Exploring an antibody interface with CheW

The starting design is an antibody Fv modelled against chemotaxis protein CheW from Desulfatirhabdium butyrativorans.

Starting design: VH: QVQLVQSGGGLVKPGGSLRLSCAASGFTFSKDDMSWIRQAPGKGLEWVSDIGTDGDETEYADFVKGRLTISRDNVKNSMYLHMNSLRVEDTAVYYCARWHFSRLVWGQGTLVTVSA VL: EIVMTQSPGTLSLSPGETATLSCRASQMILLRKLAWYQQRRGQAPRLLIYGAFIRATDTPDRFRGSGSGTDFILTISRLEPEDFAVYYCQYSGPKSLTFGQGTKLEIK

Target: MDVLTFQVGGEWYGLDAGIVHRVVEEYAVYPVPMMPMFYKGLLFYRGDLYDVIDLGVLLGSKPATGSRLMLFRWRHHAMAFLADVIGSIRLLEDRSKDRIVLETGEIVRILPMERWIERILNNGHGSGEIQADLPAGIG

The two are predicted to dock like this:
Amino acid sequence: MDVLTFQVGGEWYGLDAGIVHRVVEEYAVYPVPMMPMFYKGLLFYRGDLYDVIDLGVLLGSKPATGSRLMLFRWRHHAMAFLADVIGSIRLLEDRSKDRIVLETGEIVRILPMERWIERILNNGHGSGEIQADLPAGIG
Amino acid sequence: QVQLVQSGGGLVKPGGSLRLSCAASGFTFSKDDMSWIRQAPGKGLEWVSDIGTDGDETEYADFVKGRLTISRDNVKNSMYLHMNSLRVEDTAVYYCARWHFSRLVWGQGTLVTVSA
Amino acid sequence: EIVMTQSPGTLSLSPGETATLSCRASQMILLRKLAWYQQRRGQAPRLLIYGAFIRATDTPDRFRGSGSGTDFILTISRLEPEDFAVYYCQYSGPKSLTFGQGTKLEIK
């Protein structure tokens, strides 16, 4: 599996690169009122609307300072993650593993997309079990 | 033109088996998630199953209980619903549906009748 | 497990009137993961509204989606004869889909 690495709150994470179909740097996000704090708004891109998510806020950290978005679809959910740093693509040969150790000693944590989406789509903090699985503060 | 052409329905006795087929054209089949949704006569819509783009990620409604199995063949641009141990309550029109981004696009439906 | 409850079950109106169809979620729905479908007799369902308020490409502007949280509304202004059909709301969960039981809009 090819993994797209990214950084939020000083920690490295990875997504299945196969579902990320674009990283964009120039875009217009249209705000939508009455949405959770992590929700930045809507992005219209090549015929569809993406829900733009600030991963810094979602993970209980600082708002993202980077301008790049990772656009993806998973289980028909069209979303875009804004992160501090978008890293390189790395090969994960054993899909049962939940991390990659870089030559620098840094750890890239790989979460199932299901856990990201469940956090985003659940009713705020009503699903405490999913929050315990988020990368921030989860070993 | 996007098309989802369904086949494989019909009459079957309880305990029997069927395989429903959904042939896709007019889009890149391997890039879209697919669903099966059913509708019993005079009843509402009921989600049956989803399948991810490479066929490894599948989800099923609780009532399926391992009796129905979704699969796809990205070389043939086709999706299937393998139906086993059929019951009278499985009688329904079965729709295949394509996810175009966040939007469902439906096939014409195929009738499955389970009757003694 | 989210349950979608539609009301009324049947709505009897005349052409030219305005229909208001309700869909209530058993839990708060974030990110407007709600869609509305129309099903005319003998046809497959057709998407009308996604993202709670965004009209699909072929949806006439007399169809309007609104609401948030647990309460969602489909409004159909200036009813046309072809609008008399069954309407379903649908929630897109992380791994599953849930439909409401439907509202039948019938000619009075």

Every structure and binding effect here is inferred by computation, not observed. Binder residues carry H: or L: for the heavy or light chain and are numbered sequentially along it; unprefixed residues belong to CheW.

The heavy chain sits over the loop bearing Arg75 and His76, with its third binding loop, CDR-H3, reaching Gly47, Asp48 and Arg73. The light chain meets Leu49, Asp51, His77 and the helix carrying Glu114, Glu118 and Leu121. Each step modifies the parent sequence, the best design so far.

1. What happens with arginine in place of both H:Trp99 and H:Phe101? The predicted effect is strongly negative. In the parent, H:Trp99 rests against His76 and H:Phe101 against Gly47, Asp48 and Arg73. The variant yields no reliable binding geometry, perhaps because flexible, charged chains substitute poorly for flat rings.

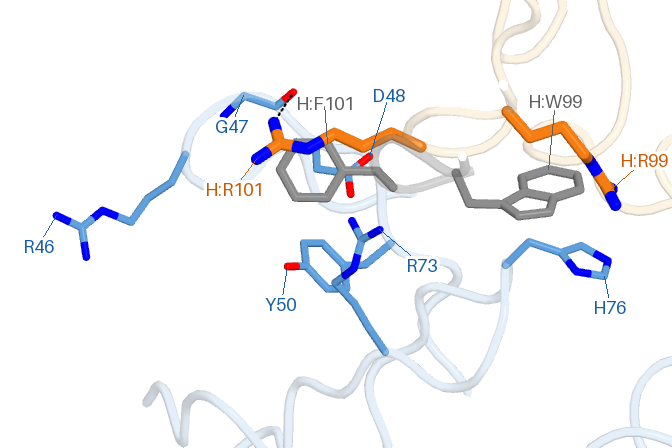
Arginines replacing H:Trp99 and H:Phe101 near Gly47, Asp48, Arg73 and His76, with old side chains gray, new ones orange and target residues blue. These views use one predicted model apiece and draw its polar contacts as dashes; the text counts only contacts that most of the models share.

2. How about threonine in place of H:Ser102 and glutamine in place of L:Met28? This is predicted to be neutral, and the parent stays. The binder shifts, and threonine trades serine's hydrogen bond to the His76 backbone for packing against His76, His77 and Ala78. Glutamine only grazes the target. Added packing may offset lost hydrogen bonds.

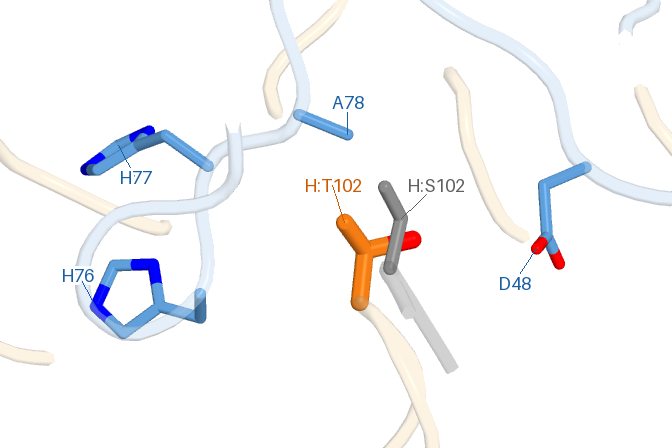
Threonine replacing H:Ser102, with Asp48, His76, His77 and Ala78.

3. Does CDR-H3 accept proline in place of H:Phe101 and phenylalanine in place of H:Arg103? The calculation strongly disfavors the pair. No dependable complex emerges. The replacements remove the ring lying against Gly47, Asp48 and Arg73 and the arginine that hydrogen-bonds to the Gly47 backbone; proline may also distort the loop.

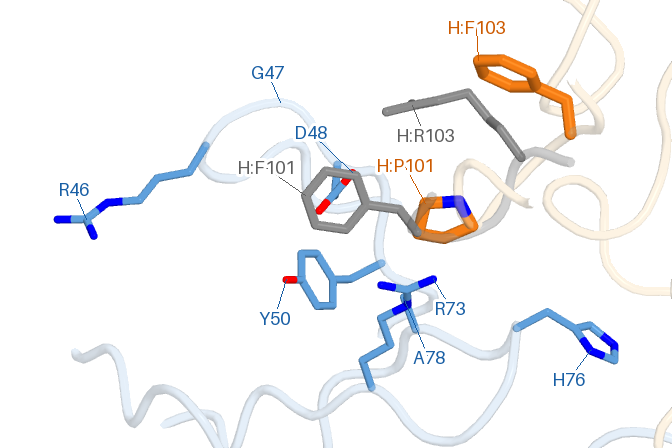
Proline replacing H:Phe101 and phenylalanine replacing H:Arg103, near Gly47, Asp48 and Arg73.

4. What follows from leucine in place of L:Ile29 and tyrosine in place of L:Lys95? The pair is predicted to boost binding and enters the parent sequence. In CDR-L3, lysine's salt bridge with Glu114 gives way to tyrosine packing against Trp74, Arg75 and Glu114, while leucine just brushes Met35. The binder resettles, and H:Ser102 gains a hydrogen bond to Asp48. The ring's broader contact is a plausible cause, though not isolated.

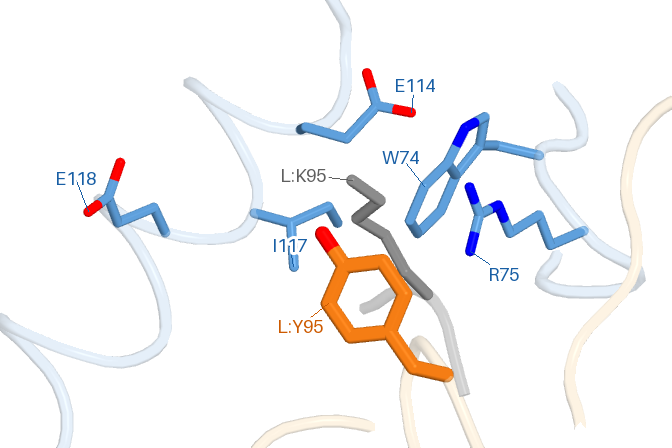
Tyrosine replacing L:Lys95, with Trp74, Arg75 and Glu114.

5. What about tyrosine in place of L:Lys33 and methionine in place of L:Tyr50? The variant scores far below the parent. L:Lys33 now forms a salt bridge with Asp51 and a hydrogen bond to the Ala78 backbone, while the framework residue L:Tyr50 leans on Leu49. The variant's placement is uncertain, but losing the charge opposite Asp51 could be costly.

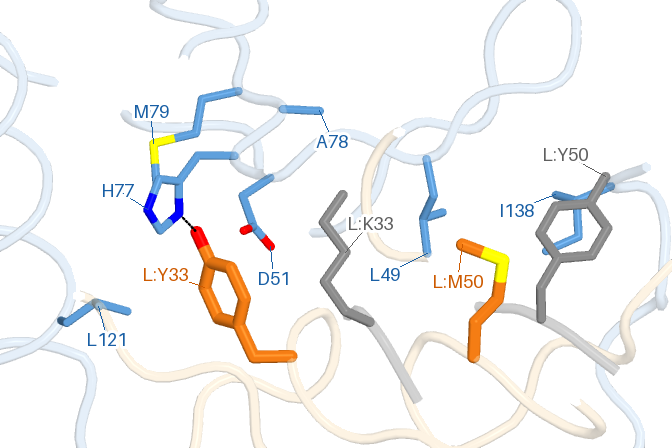
Tyrosine replacing L:Lys33 and methionine replacing L:Tyr50, near Leu49, Asp51 and Ala78.

6. How does the design respond to tyrosine in place of L:Leu29 and serine in place of L:Pro94? Predicted binding diminishes sharply. The parent's leucine hardly reaches Met35, but its proline nestles against Trp74 and Ile117. With no trustworthy model of the variant, one can only suspect that serine sacrifices rigidity and nonpolar contact, or that tyrosine crowds its loop.

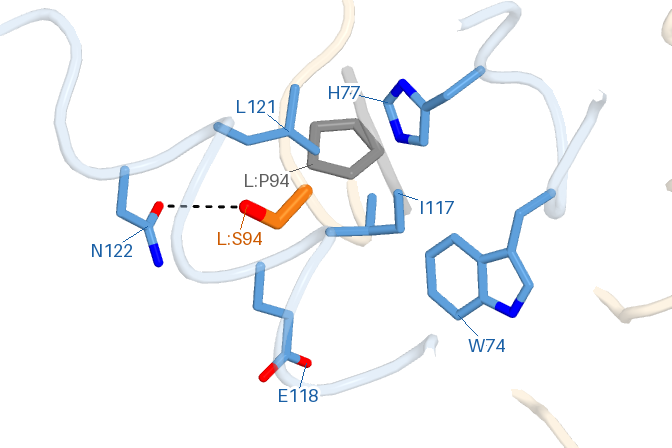
Serine replacing L:Pro94, near Trp74 and Ile117.

7. Does asparagine in place of both H:Asp50 and L:Ile54 make a difference? The predicted effect is negligible, so neither is kept. H:Asn50 skims His76 as the aspartate does, and L:Asn54 still packs against Leu49. These positions seem tolerant here, although light-chain hydrogen bonds to Asp51 and Ala78 disappear.

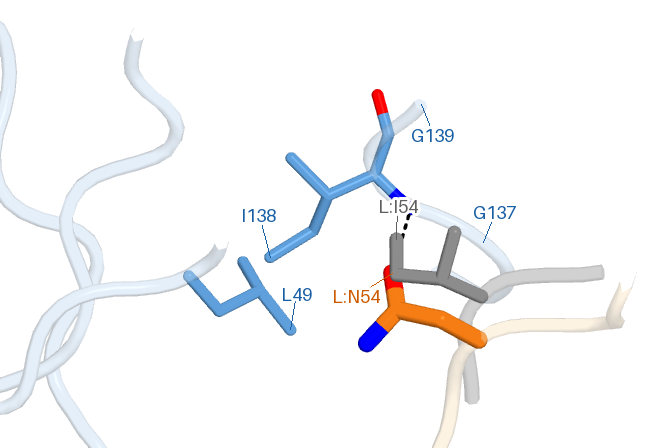
Asparagine replacing L:Ile54, beside Leu49.

8. What comes of threonine in place of H:Asp33 and lysine in place of L:Tyr95? The pair is predicted to be highly deleterious. Threonine packs against Arg75 but loses aspartate's hydrogen bond to the His76 backbone. Lysine pairs with Glu118, giving up tyrosine's contacts with Trp74, Arg75 and Glu114, and the binder moves. Together with step 4, this suggests that a ring serves position 95 better than a salt bridge.

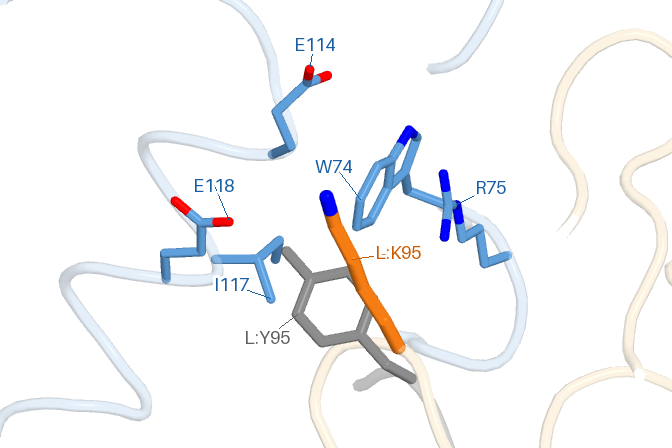
Lysine replacing L:Tyr95, with Trp74, Arg75, Glu114 and Glu118.

9. How does CDR-L3 fare with leucine in place of L:Gly93 and glutamate in place of L:Pro94? It scores well below the parent, by a large margin. The parent's glycine hydrogen-bonds to His77 through its backbone, and the proline meets Trp74 and Ile117. The variant cannot be placed reliably. Leucine may strain the turn, and glutamate would bring negative charge toward an acidic helix.

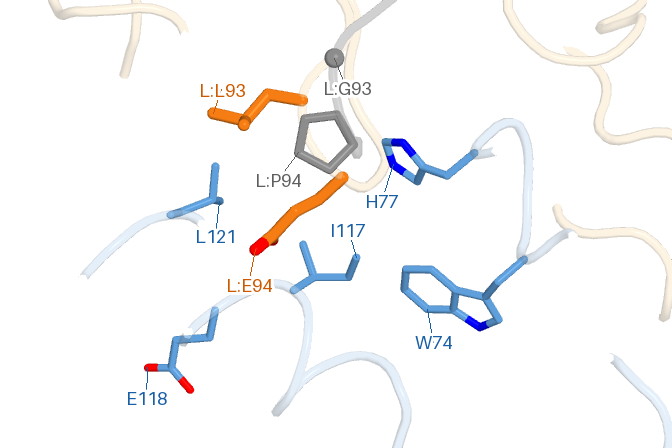
Leucine replacing L:Gly93 and glutamate replacing L:Pro94, near Trp74, His77, Ile117 and Glu118.

10. What if lysine stands in place of H:Glu59 and arginine in place of L:Gly93? The predicted effect is negative. Arginine preserves the backbone hydrogen bond to His77, so that bond does not require glycine. Lysine, however, loses glutamate's salt bridge with Arg75. H:Glu57 picks up that pairing but lies close to the like-charged Glu114, which may add to the cost.

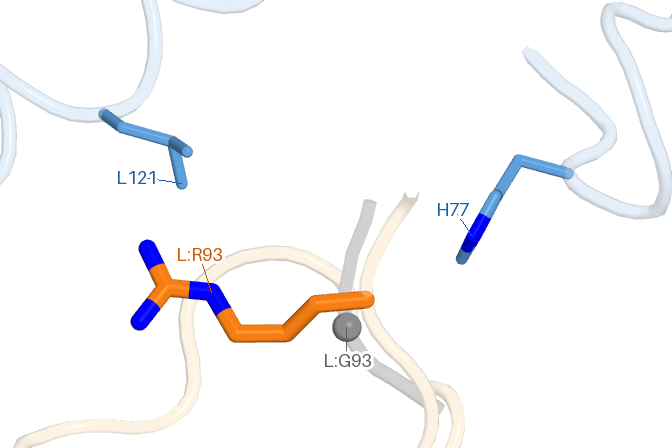
Arginine replacing L:Gly93, with His77 and Leu121.

11. What do arginine in place of L:Leu30 and tryptophan in place of L:Arg32 do to CDR-L1? They are predicted to be highly beneficial, and both join the parent sequence. Arginine retains leucine's contacts with Pro36 and Leu121, leaves Ile120 and Gly124, and hydrogen-bonds to the Asn123 backbone. Tryptophan keeps the backbone bond to Asp51 and extends packing from Leu42 to Val32 and Met35. This hydrophobic patch plausibly suits a large ring, though either replacement may contribute.

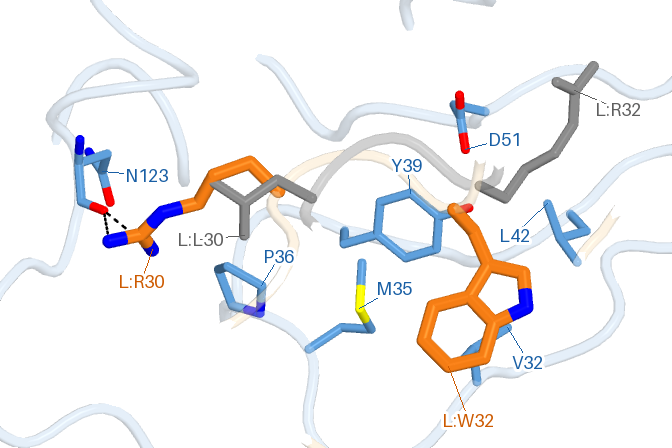
Arginine replacing L:Leu30 and tryptophan replacing L:Arg32, with Val32, Met35, Pro36, Leu42 and Asn123.

12. What is the effect of alanine in place of H:Trp99 and arginine in place of L:Gly51? The calculation heavily disfavors them. It finds no convincing arrangement of the complex. Alanine removes the ring against His76, while arginine adds bulk where glycine sits at the edge of Leu49. Either a cavity or crowding could be responsible.

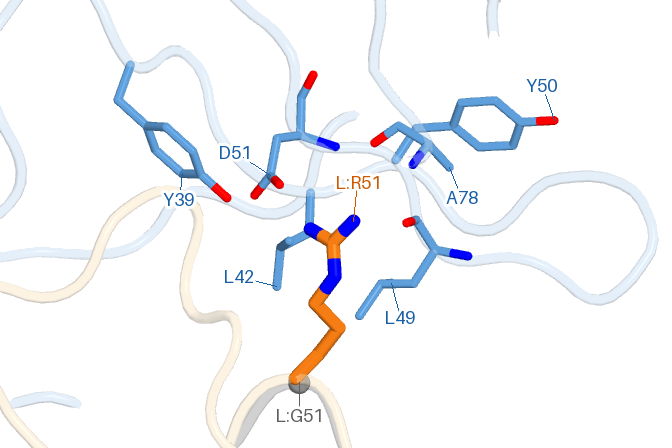
Arginine replacing L:Gly51, overlaid on the parent's pose near Leu42, Leu49 and Asp51.

13. And glutamate in place of H:Ser102, with arginine in place of L:Trp32? These are predicted to diminish binding greatly. Serine's hydrogen bonds to Asp48 and His76 vanish, and glutamate lands near the negative Asp51 as the binder shifts. Arginine touches Met35 and bonds to the Pro33 backbone but abandons Val32, Leu42 and Asp51. Repulsion and lost packing may both matter.

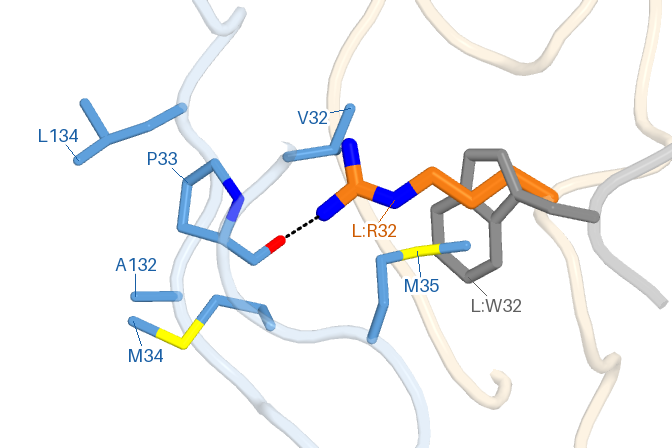
Arginine replacing L:Trp32, with the parent overlaid on the new pose near Val32, Pro33 and Met35.

14. Where does threonine in place of H:Asp33 lead alongside proline in place of L:Ser92? This variant scores above the parent and succeeds it. Threonine hydrogen-bonds to the backbone of Arg75 instead of His76, and H:Asp50 gains a bond to His76. Proline makes little contact but may stiffen CDR-L3. The same threonine appears in step 8, pointing to the lysine, or the different context, as the problem there.

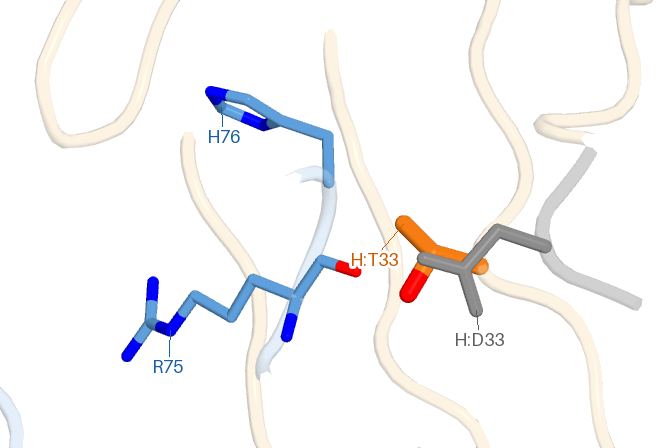
Threonine replacing H:Asp33, with Arg75 and His76.

15. What changes with phenylalanine in place of H:Trp99 and asparagine in place of L:Tyr50? The pair is predicted to be neutral and is not adopted. Phenylalanine still packs against His76, suggesting that a smaller ring suffices. Asparagine gives up most of tyrosine's contact with Phe44 and Leu49 at little apparent cost, which makes the loss of L:Lys33 the likelier problem in step 5.

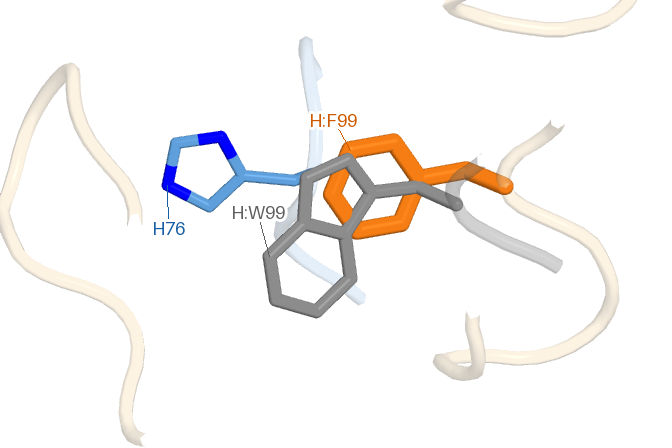
Phenylalanine replacing H:Trp99, beside His76.

16. How do methionine in place of L:Leu31 and proline in place of L:Tyr91 compare with the parent? They score far below it. The parent's leucine fits among Asp51, Met79, Ile120 and Leu121, whereas its tyrosine scarcely meets Leu121. No credible pose results, so the contacts cannot separate a poorer fit at position 31 from a proline-distorted CDR-L3.

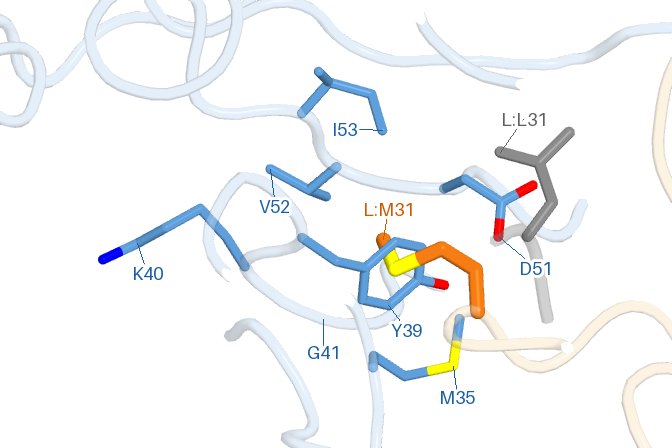
Methionine replacing L:Leu31, overlaid on the parent's pose near Met35, Tyr39 and Asp51.

17. What results from glycine in place of L:Leu31 and arginine in place of L:Trp32? The predicted effect is severely negative. The variant has no well-defined position on the target. It strips CDR-L1 of neighboring hydrophobic side chains that together reach Val32, Met35, Leu42, Met79, Ile120 and Leu121, probably removing a major anchor.

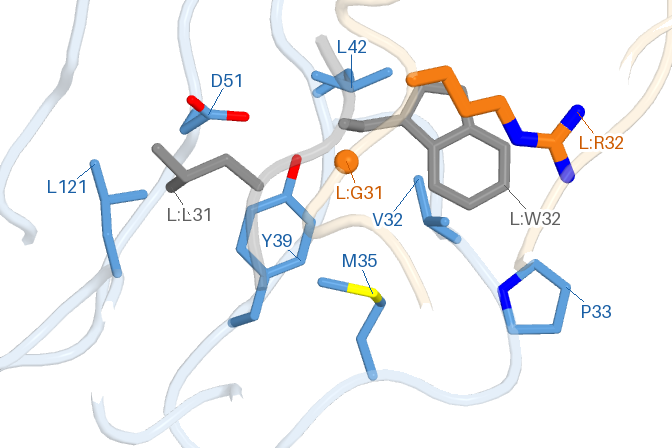
Glycine replacing L:Leu31 and arginine replacing L:Trp32, near Val32, Met35, Leu42 and Leu121.

The best design comes from step 14 and carries H:Thr33, L:Leu29, L:Arg30, L:Trp32, L:Pro92 and L:Tyr95. It has a confidently modelled interface and is predicted to bind far better than the start.

Final design: VH: QVQLVQSGGGLVKPGGSLRLSCAASGFTFSKDTMSWIRQAPGKGLEWVSDIGTDGDETEYADFVKGRLTISRDNVKNSMYLHMNSLRVEDTAVYYCARWHFSRLVWGQGTLVTVSA VL: EIVMTQSPGTLSLSPGETATLSCRASQMLRLWKLAWYQQRRGQAPRLLIYGAFIRATDTPDRFRGSGSGTDFILTISRLEPEDFAVYYCQYPGPYSLTFGQGTKLEIK

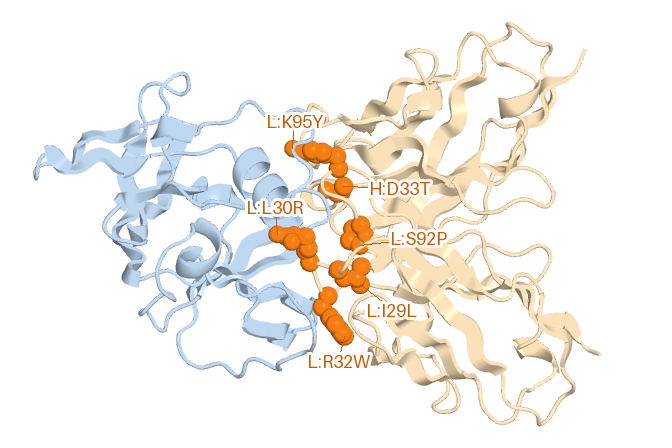
The final complex, with the target pale blue, the binder pale orange and side chains differing from the start as orange spheres.

What does this target want? Because replacements come in pairs, individual preferences remain inferences. The predictions favor a largely hydrophobic CDR-L1, with L:Trp32 against Val32, Met35 and Leu42, L:Leu31 against Met79, Ile120 and Leu121, and L:Arg30 lying along Pro36 while bonding to target backbone. They also favor aromatic rings at H:99 against His76, H:101 near Gly47 and Arg73, and L:95 against Trp74 and Arg75, with compact L:Gly93 and L:Pro94 beside His77.

Around this packing, the favored polar contacts are L:Lys33 with Asp51, H:Glu59 and H:Thr33 with Arg75, a small hydroxyl side chain at H:102 near Asp48, and H:Arg103 with the Gly47 backbone. L:50 and L:54 appear more forgiving. The calculations argue against trading the key rings for charged or small residues, crowding L:51, and placing like charges opposite Asp51 or Arg75.